An arginine near the end of a helix, offering both a positive charge and a long flank to pack against, was the most distinctive residue of this site on pyrroline-5-carboxylate reductase, an enzyme of proline biosynthesis. The binder was a helical miniprotein of 75 residues. Every structure and every effect on binding described here came from computation, not experiment.

Target sequence: MKEHPQLTFIGAGNMARAILGGLIANGYPANRLAATAPAEQELKEAADAFGIPTSTDNQTFMADCDALILCVKPQVMQAVCEGLADAVQQRRPLIVSIAAGVSCEQIEAWLGGDLPVVRCMPNTPAQVHLGASGLYANPRVSEAQREIADNLFSAVGIVAWTSKQEDIHTVTALSGSGPAYCFMFMEAMEEAAASLGLNPASARTLAIQTMRGAAELATRSEESPAQLKKRVMSPGGTTEQAIKSFEEQDMKAMVKTAIRKAWGRSYELSGERAPE

Starting binder: SRPLSEEMLRAYREDRARLQARAIAFLFDDLGRRPTYQEVKRALREFLRFAREHGGDESPLSLFRRWYREVWRRR

Folding the sequences together gives this model.
């Protein structure tokens, strides 16, 4: 097994650059990475930032490819895959896709069939090395190939493997879209505190730092978020009053409904129908 | 050394993301910087070796905290 398999990125958008940057920061050799994209400016940015080979021709880096990382939008995935099918069938690399709404079976069919495919749903905090990526491997992925995919996303955060491909829809709704839910909550806290008279810049800073601190405590603690919540709820205290208000408004049901809508939309993007 | 039981291997896989997140946090404290993924994976492998010798019926997360406290932090 090669110490540093050749990783060929198709697409050089924000997520591809986050992963490339994470790999470089973790000591991955630049000469074992390559990126292609239609726009020369994105490629110049990647080459300047990471010192990697680049090309506007997706075929350029296929001969030595050990893993092909598909970082293109779902809308162009079919055309990209069909254009690479001959090279992929000759080389037979691991296929890794970060595209929402495109199944392993679709990618395999467009690439000529019988290929090891990992689907990954990363999230935008990968840009600050705090990514939460959900992965699924089809049955043709070897243990060595699984490790390649694991390393890719471990370079920018944590990795959770799923046993069923449909779980990627749940991951999409949870951690894929989840940063937006967190930003919305920070905004709500900021606005509420400002409406009570706190300086708006202070309100924003305190709201962001409170979310960051709570998440770090939850990461380090053996206690669940439910247990940690109870720890800060003294009887008759300020926290208890606020939590009662959230519970009376059924905040958990609101969150469940919102996540279920994102989950259902993930099925629709795949051309599928969500259960129930 | 004994091979991991099937039960321990399954439990490790179920808790792997949480163990990874904790290892990142603890190594950050020790190194004063974000660990590389290779450093994190080495720490988890050392933990797994410890778990083979001391695992019993303890959950992977509980055993990881004990390993970190008693073995890794003291080196």
């Amino acid at each position: 097994m090669k110490e540093h398999p050749q990783l060929t990125f198709i697409g050089a958008g924000n997520m591809a650059r986050a992963i490339l940057g994470g790999l470089i920061a973790n000591g991955y050799p630049a000469n074992r990475l390559a990126a292609t994209a239609p726009a020369e400016q994105e490629l110049k940015e990647a080459a300047d930032a990471f010192g990697i080979p680049t090309s506007t021709d997706n075929q350029t880096f296929m001969a030595d490819c050990d893993a092909l990382i598909l970082c293109v939008k779902p809308q162009v995935m079919q055309a990209v895959c069909e254009g690479l099918a001959d090279a992929v069938q000759q080389r037979r690399p691991l296929i890794v896709s970060i595209a929402a709404g495109v199944s392993c079976e679709q990618i395999e069919a467009w690439l000529g069939g019988d290929l090891p495919v990992v689907r990954c749903m990363p999230n935008t905090p990968a840009q600050v090395h705090l990514g939460a990526s959900g992965l699924y491997a089809n049955p043709r992925v070897s243990e060595a190939q699984r490790e390649i995919a694991d390393n890719l996303f471990s370079a920018v955060g944590i990795v959770a493997w799923t046993s069923k491909q449909e779980d990627i829809h749940t991951v999409t709704a949870l951690s894929g879209s989840g940063p937006a839910y967190c930003f919305m909550f920070m905004e709500a806290m900021e606005e509420a505190a400002a409406s009570l008279g706190l300086n708006p810049a202070s309100a924003r800073t305190l709201a962001i730092q409170t979310m960051r601190g709570a998440a770090e405590l939850a990461t380090r603690s053996e206690e669940s978020p439910a247990q940690l919540k109870k720890r800060v709820m003294s009887p008759g205290g300020t926290t208890e009053q606020a939590i009662k208000s959230f519970e009376e408004q059924d905040m958990k049901a609101m969150v469940k409904t919102a996540i279920r809508k994102a989950w259902g939309r993930s099925y629709e993007l795949s051309g599928e129908r969500a259960p129930e | 050394s004994r091979p991991l039981s099937e039960e321990m291997l399954r439990a490790y896989r179920e808790d792997r993301a949480r163990l990874q997140a904790r290892a990142i946090a603890f190594l950050f404290d020790d190194l004063g910087r974000r660990p590389t993924y290779q450093e994190v994976k080495r720490a988890l492998r050392e933990f797994l070796r410890f778990a083979r010798e001391h695992g019993g019926d303890e959950s992977p997360l509980s055993l990881f905290r004990r390993w970190y406290r008693e073995v890794w932090r003291r080196r």

That arginine, target R220, met A25 and D29 on the binder's first helix, which also crossed the target strand at I158 to A160. The binder's second helix faced target N26 and the helix bearing E147 to A155, and its third reached target E222. Each candidate was built on the best design so far, called the working design, and compared with it.

## Candidate 1: R22M

R22M made predicted binding stronger. On the first helix, R22 had hydrogen-bonded to the backbone of target S221, whereas methionine only grazed target T219 to E222. New packing appeared elsewhere, with binder F26 against target R220 and binder L61 and S62 against target E222. The uncharged side chain may have let these neighbours settle closer. R22M entered the working design.

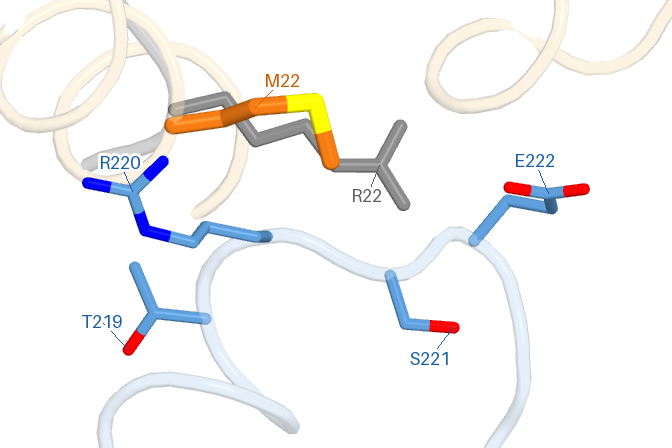
R22M beside target T219 to E222, with the old side chain gray, the new one orange and target residues blue. These views use one predicted model apiece and draw its polar contacts as dashes; the discussion ignores those that don't recur across predictions.

## Candidate 2: F50Y

F50Y gave a binder predicted to be about as tight as the working design. Neither ring made steady target contact from this second-helix position, so the added hydroxyl had no evident partner there. Binder S62 stopped packing on target E222, at no apparent cost. The substitution was not kept.

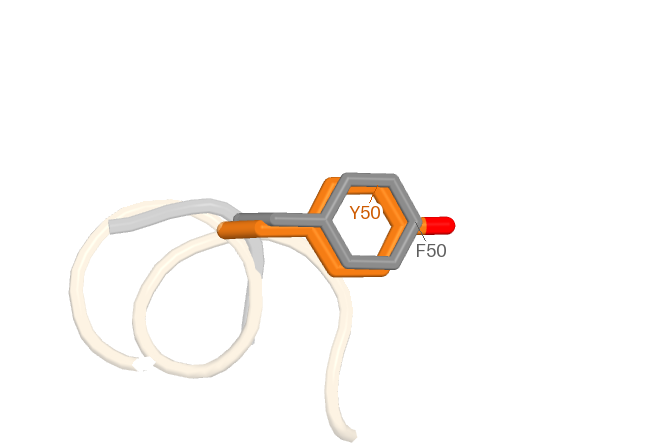
F50Y, with no target residue near enough to draw.

## Candidate 3: R18D and T36I

With R18D and T36I, the modelled grip was far looser. On the first helix, R18 had hydrogen-bonded to the backbone of target A218, T219 and S221, while loop residue T36 had packed on target N26. The variant could not be placed reliably on the target. Aspartate is short and cannot donate hydrogen bonds to backbone carbonyls, a plausible cause, but T36I could also have contributed. Both were discarded.

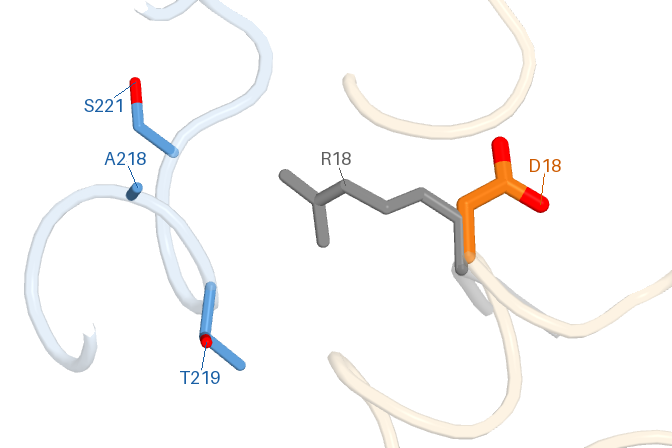
R18D near target A218, T219 and S221, with the variant overlaid on the earlier design's pose.

## Candidate 4: S59N

Against the working design, S59N left predicted affinity about level. This loop position had no lasting contact with the target as serine or asparagine, which probably explained the indifference. Serine stayed.

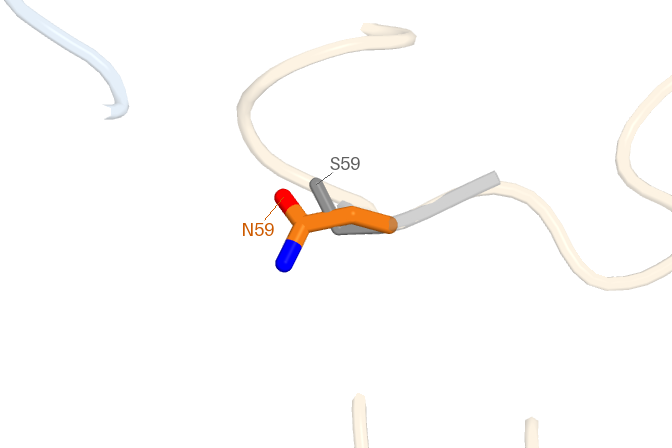
S59N, with no target residue within drawing range.

## Candidate 5: A17Y and P35S

A17Y with P35S made computed binding far weaker. A17, on the first helix, had packed on target A160, and loop residue P35 had just brushed target N26. No dependable binding arrangement emerged for the variant. Tyrosine might have crowded the target strand, or losing proline might have slackened the loop. Neither was retained.

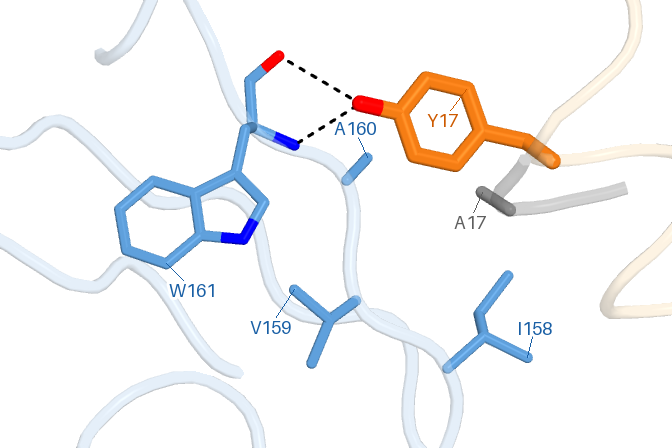
A17Y beside target I158 to W161.

## Candidate 6: A25K and Q38N

Combining A25K and Q38N produced a binder predicted to be much looser than the working design. A25 had packed on target R220, and Q38, on the second helix, had hydrogen-bonded to the backbone of target N26. The variant's position on the target was uncertain. Lysine would bring bulk and like charge toward R220, and asparagine has less reach than glutamine, so either could have mattered. Both were dropped.

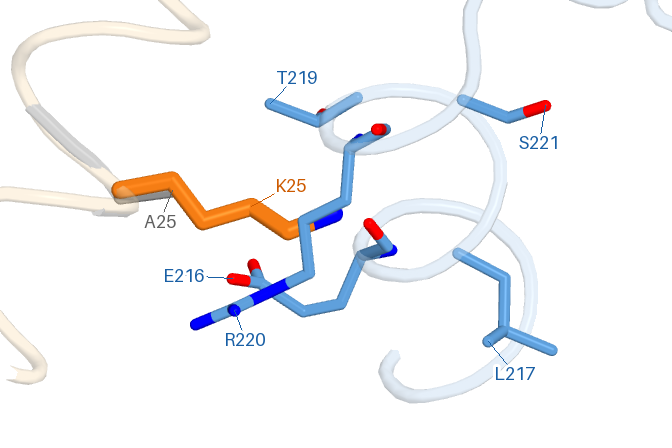
A25K near target E216, L217 and T219 to S221, with the variant superimposed on the earlier design's pose.

## Candidate 7: Q38R

The Q38R variant's predicted grip was about the same as before. Arginine gave up the hydrogen bond to target N26 and formed one with target H4. A long polar side chain could apparently trade partners here, but the working design kept glutamine.

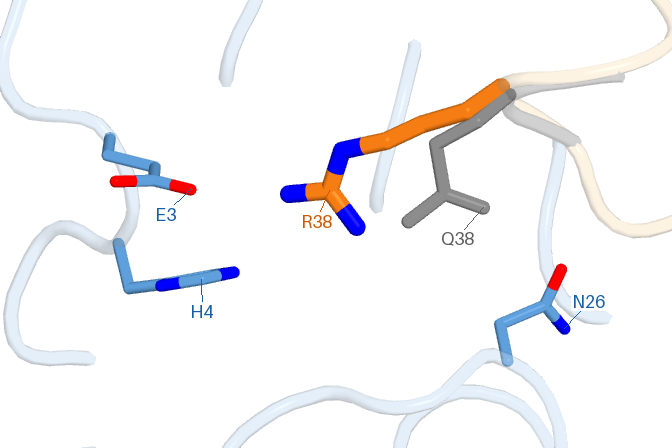
Q38R among target E3, H4 and N26.

## Candidate 8: A17Y and Q38L

Relative to the working design, A17Y with Q38L sharply lowered predicted affinity. Where alanine had packed on target A160, tyrosine also packed on V159 and hydrogen-bonded to the W161 backbone. Leucine lost the bond to target N26 and found no steady replacement.

Elsewhere, binder R16 lost its salt bridge to target D150, binder Q20 its hydrogen bond to target S154, and binder S62 its packing on target E222. Both candidates containing A17Y had fared badly, suggesting that the ring displaced the first helix, although it was never tested alone. The pair was set aside.

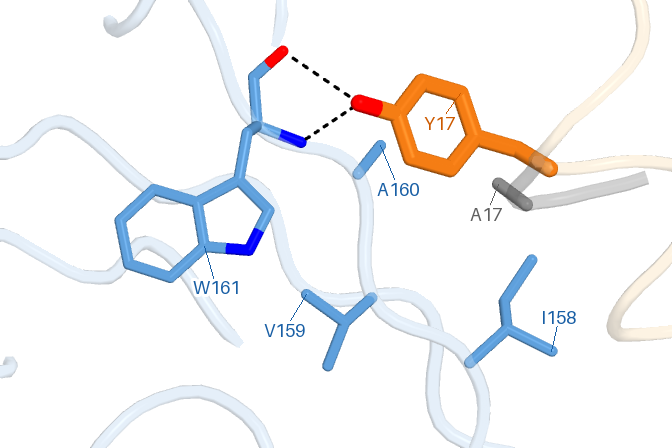
A17Y against the target stretch from I158 to W161.

## Candidate 9: L4W and F28R

L4W with F28R strengthened predicted binding. Position 4, in the binder's opening loop, had no steady target contact before or after. F28, on the first helix, had none either, but arginine there formed a salt bridge with target E216, despite lying near the like charge of target R220.

Binder R16 lost its bridge to target D150, and binder S62 its packing on target E222. The new salt bridge was the likeliest source of the gain, though an indirect effect of tryptophan could not be excluded. Both substitutions joined the working design.

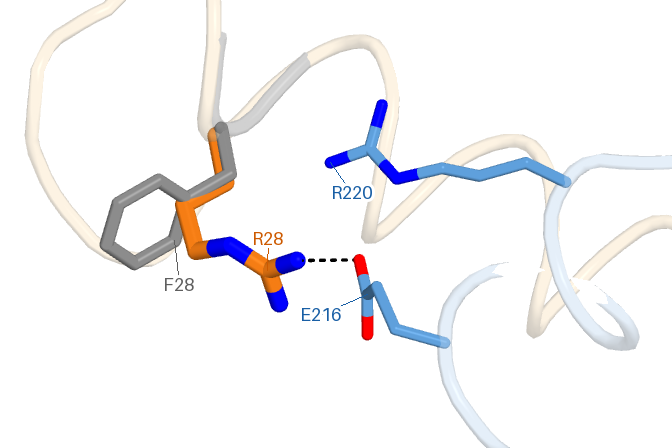
F28R beside target E216 and R220.

## Candidate 10: R18Q and M22F

R18Q and M22F together gave a looser binder than the working design in the prediction. Glutamine kept the hydrogen bond to the target S221 backbone but lost that to A218. Phenylalanine packed on target T219 to E222, which methionine had only skimmed, while binder F26 came off target R220. Added packing at one position may have cost contacts nearby. Neither was carried forward.

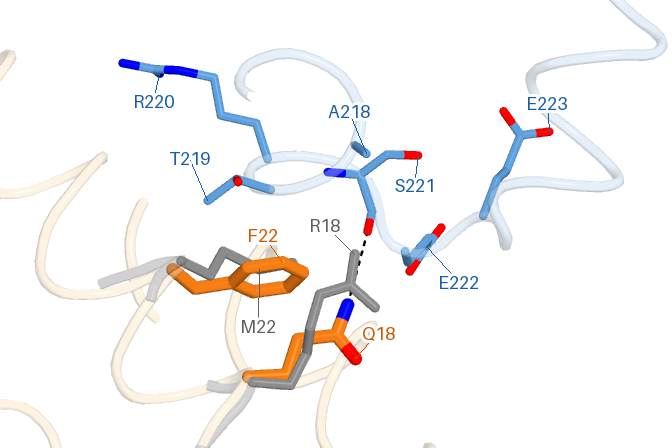
M22F and R18Q along target A218 to E223.

## Candidate 11: L61P

The L61P variant's computed grip was essentially unchanged. Proline, on the third helix, packed on target E222 as leucine had. Binder R18 exchanged its backbone partner, target A218, for E222, and binder R65 lost its hydrogen bond to the target R220 backbone and its packing on E222. This edge seemed able to absorb some rearrangement. Leucine remained.

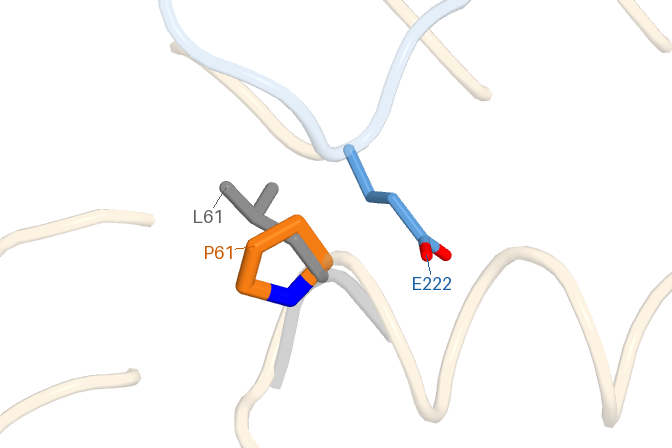
L61P next to target E222.

## Candidate 12: K41N

K41N held predicted affinity near the working design's baseline. From the second helix, lysine had formed salt bridges with target E147 and D150 and a hydrogen bond with N151. Asparagine kept only the hydrogen bond. The bridges apparently added little, perhaps because water competes well for such charges. K41N was not adopted.

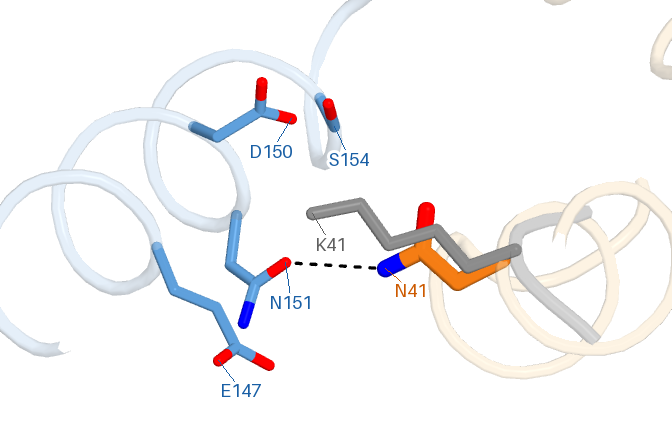
K41N facing target E147, D150, N151 and S154.

## Candidate 13: A17S

A17S made little difference to predicted binding. Packing on target A160 gave way to a hydrogen bond with the V159 backbone, while binder R18 lost its bond to target A218. Serine's tolerance, set beside the tyrosine results, suggested that size mattered more here than polarity. Alanine stayed.

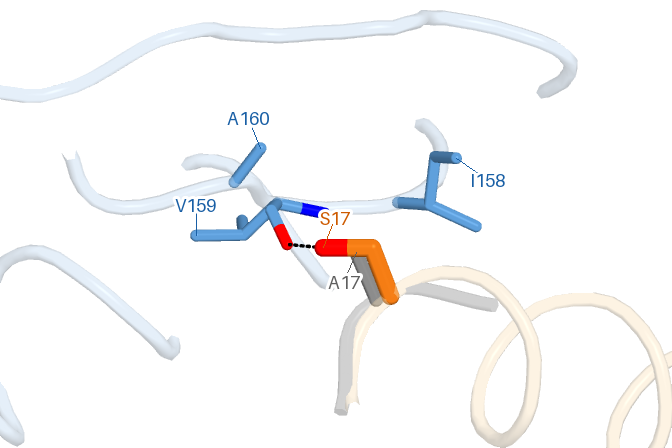
A17S beside target I158, V159 and A160.

## Candidate 14: F26V and R34Q

F26V with R34Q yielded a binder expected to be looser than the working design. On the first helix, valine lost the packing that F26 had made on target R220. In the following loop, glutamine hardly reached target H129, against which R34 had packed. Both side chains had shrunk, and either loss could have explained the decline. Both were rejected.

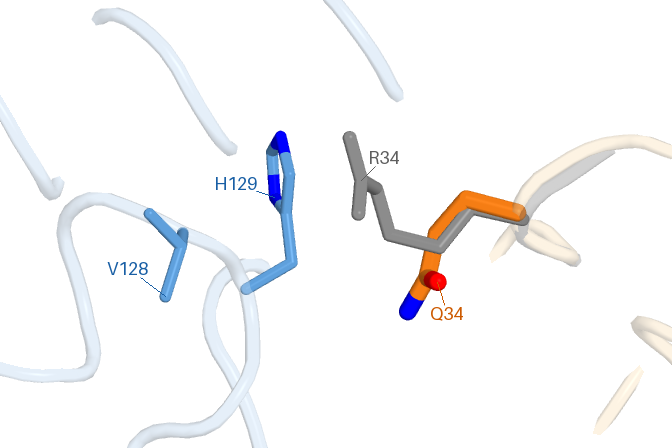
R34Q near target V128 and H129.

## Candidate 15: Y37N

The Y37N variant's modelled grip was looser than before. On the second helix, tyrosine had packed among target N26, N151, S154 and A155. Asparagine retained the main-chain hydrogen bond to N26 and added a bond to N151, but lost that packing, and binder Q38 let go of N26. A new polar contact seemingly could not replace the broad ring. Tyrosine was retained.

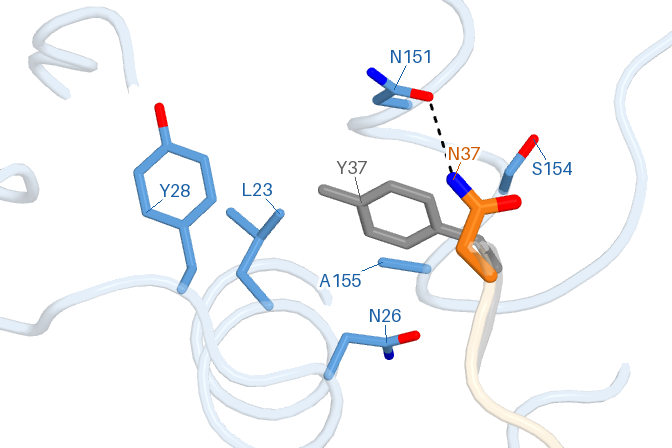
Y37N among target L23, N26, Y28, N151, S154 and A155.

## Candidate 16: Y37Q

Compared with the working design, Y37Q greatly lowered predicted affinity. Glutamine preserved the main-chain bond to target N26 and packing on N26 and A155, and hydrogen-bonded to the N151 backbone, but no longer packed on N151 or S154. Binder R18 lost its bond to target A218, and binder T36 its packing on N26. Again an amide seemed a poor substitute for the ring, though the contacts did not clearly explain why glutamine fared worse than asparagine. It was not kept.

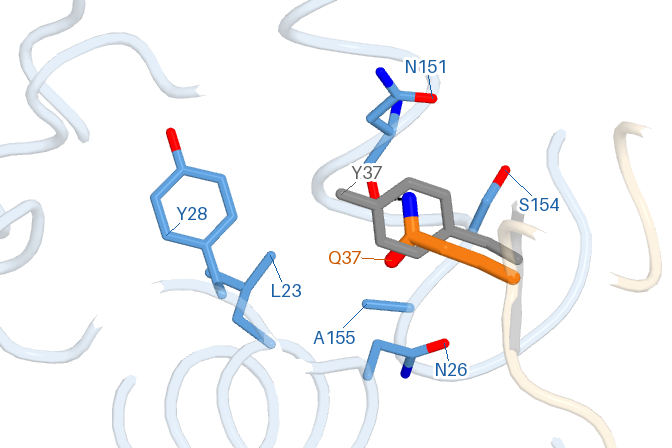
Y37Q surrounded by target L23, N26, Y28, N151, S154 and A155.

## The final design and the site's preferences

The best design overall was candidate 9, carrying L4W, R22M and F28R. It was predicted to bind far better than the starting binder, with a confidently modelled interface.

Final binder: SRPWSEEMLRAYREDRARLQAMAIAFLRDDLGRRPTYQEVKRALREFLRFAREHGGDESPLSLFRRWYREVWRRR

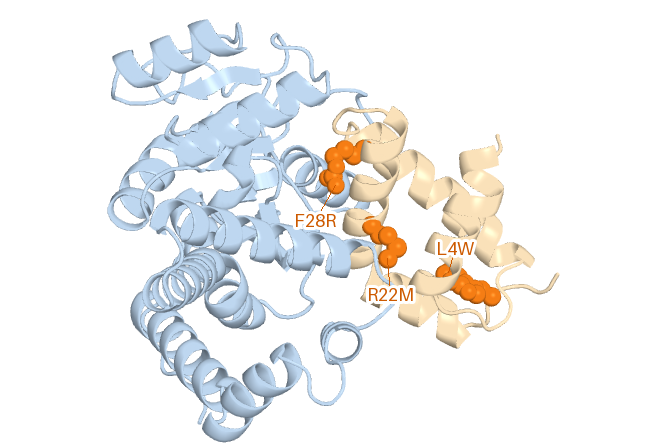
The final complex, with the target pale blue, the binder pale orange and side chains changed from the start as orange spheres.

The predictions most clearly favored tyrosine at binder position 37, filling the space among target N26, N151, S154 and A155, and methionine over arginine at 22. Around target R220, the favored design packed A25 and F26, paired D29 with the charge, and sent R28 to neighbouring E216. It also used R18 to reach target backbone, R34 to pack on H129, and a small residue at 17 against the strand. Much of that support came from paired substitutions, and D29, Q20 and R65 made contacts but were never varied.

Binder positions 41, 50, 59 and 61 tolerated the changes tried, and 38 accepted either long polar side chain. The predictions argued against amides at 37 and, less certainly, against bulk at 17 or 22, lysine at 25, and shorter side chains at 18, 26 or 34.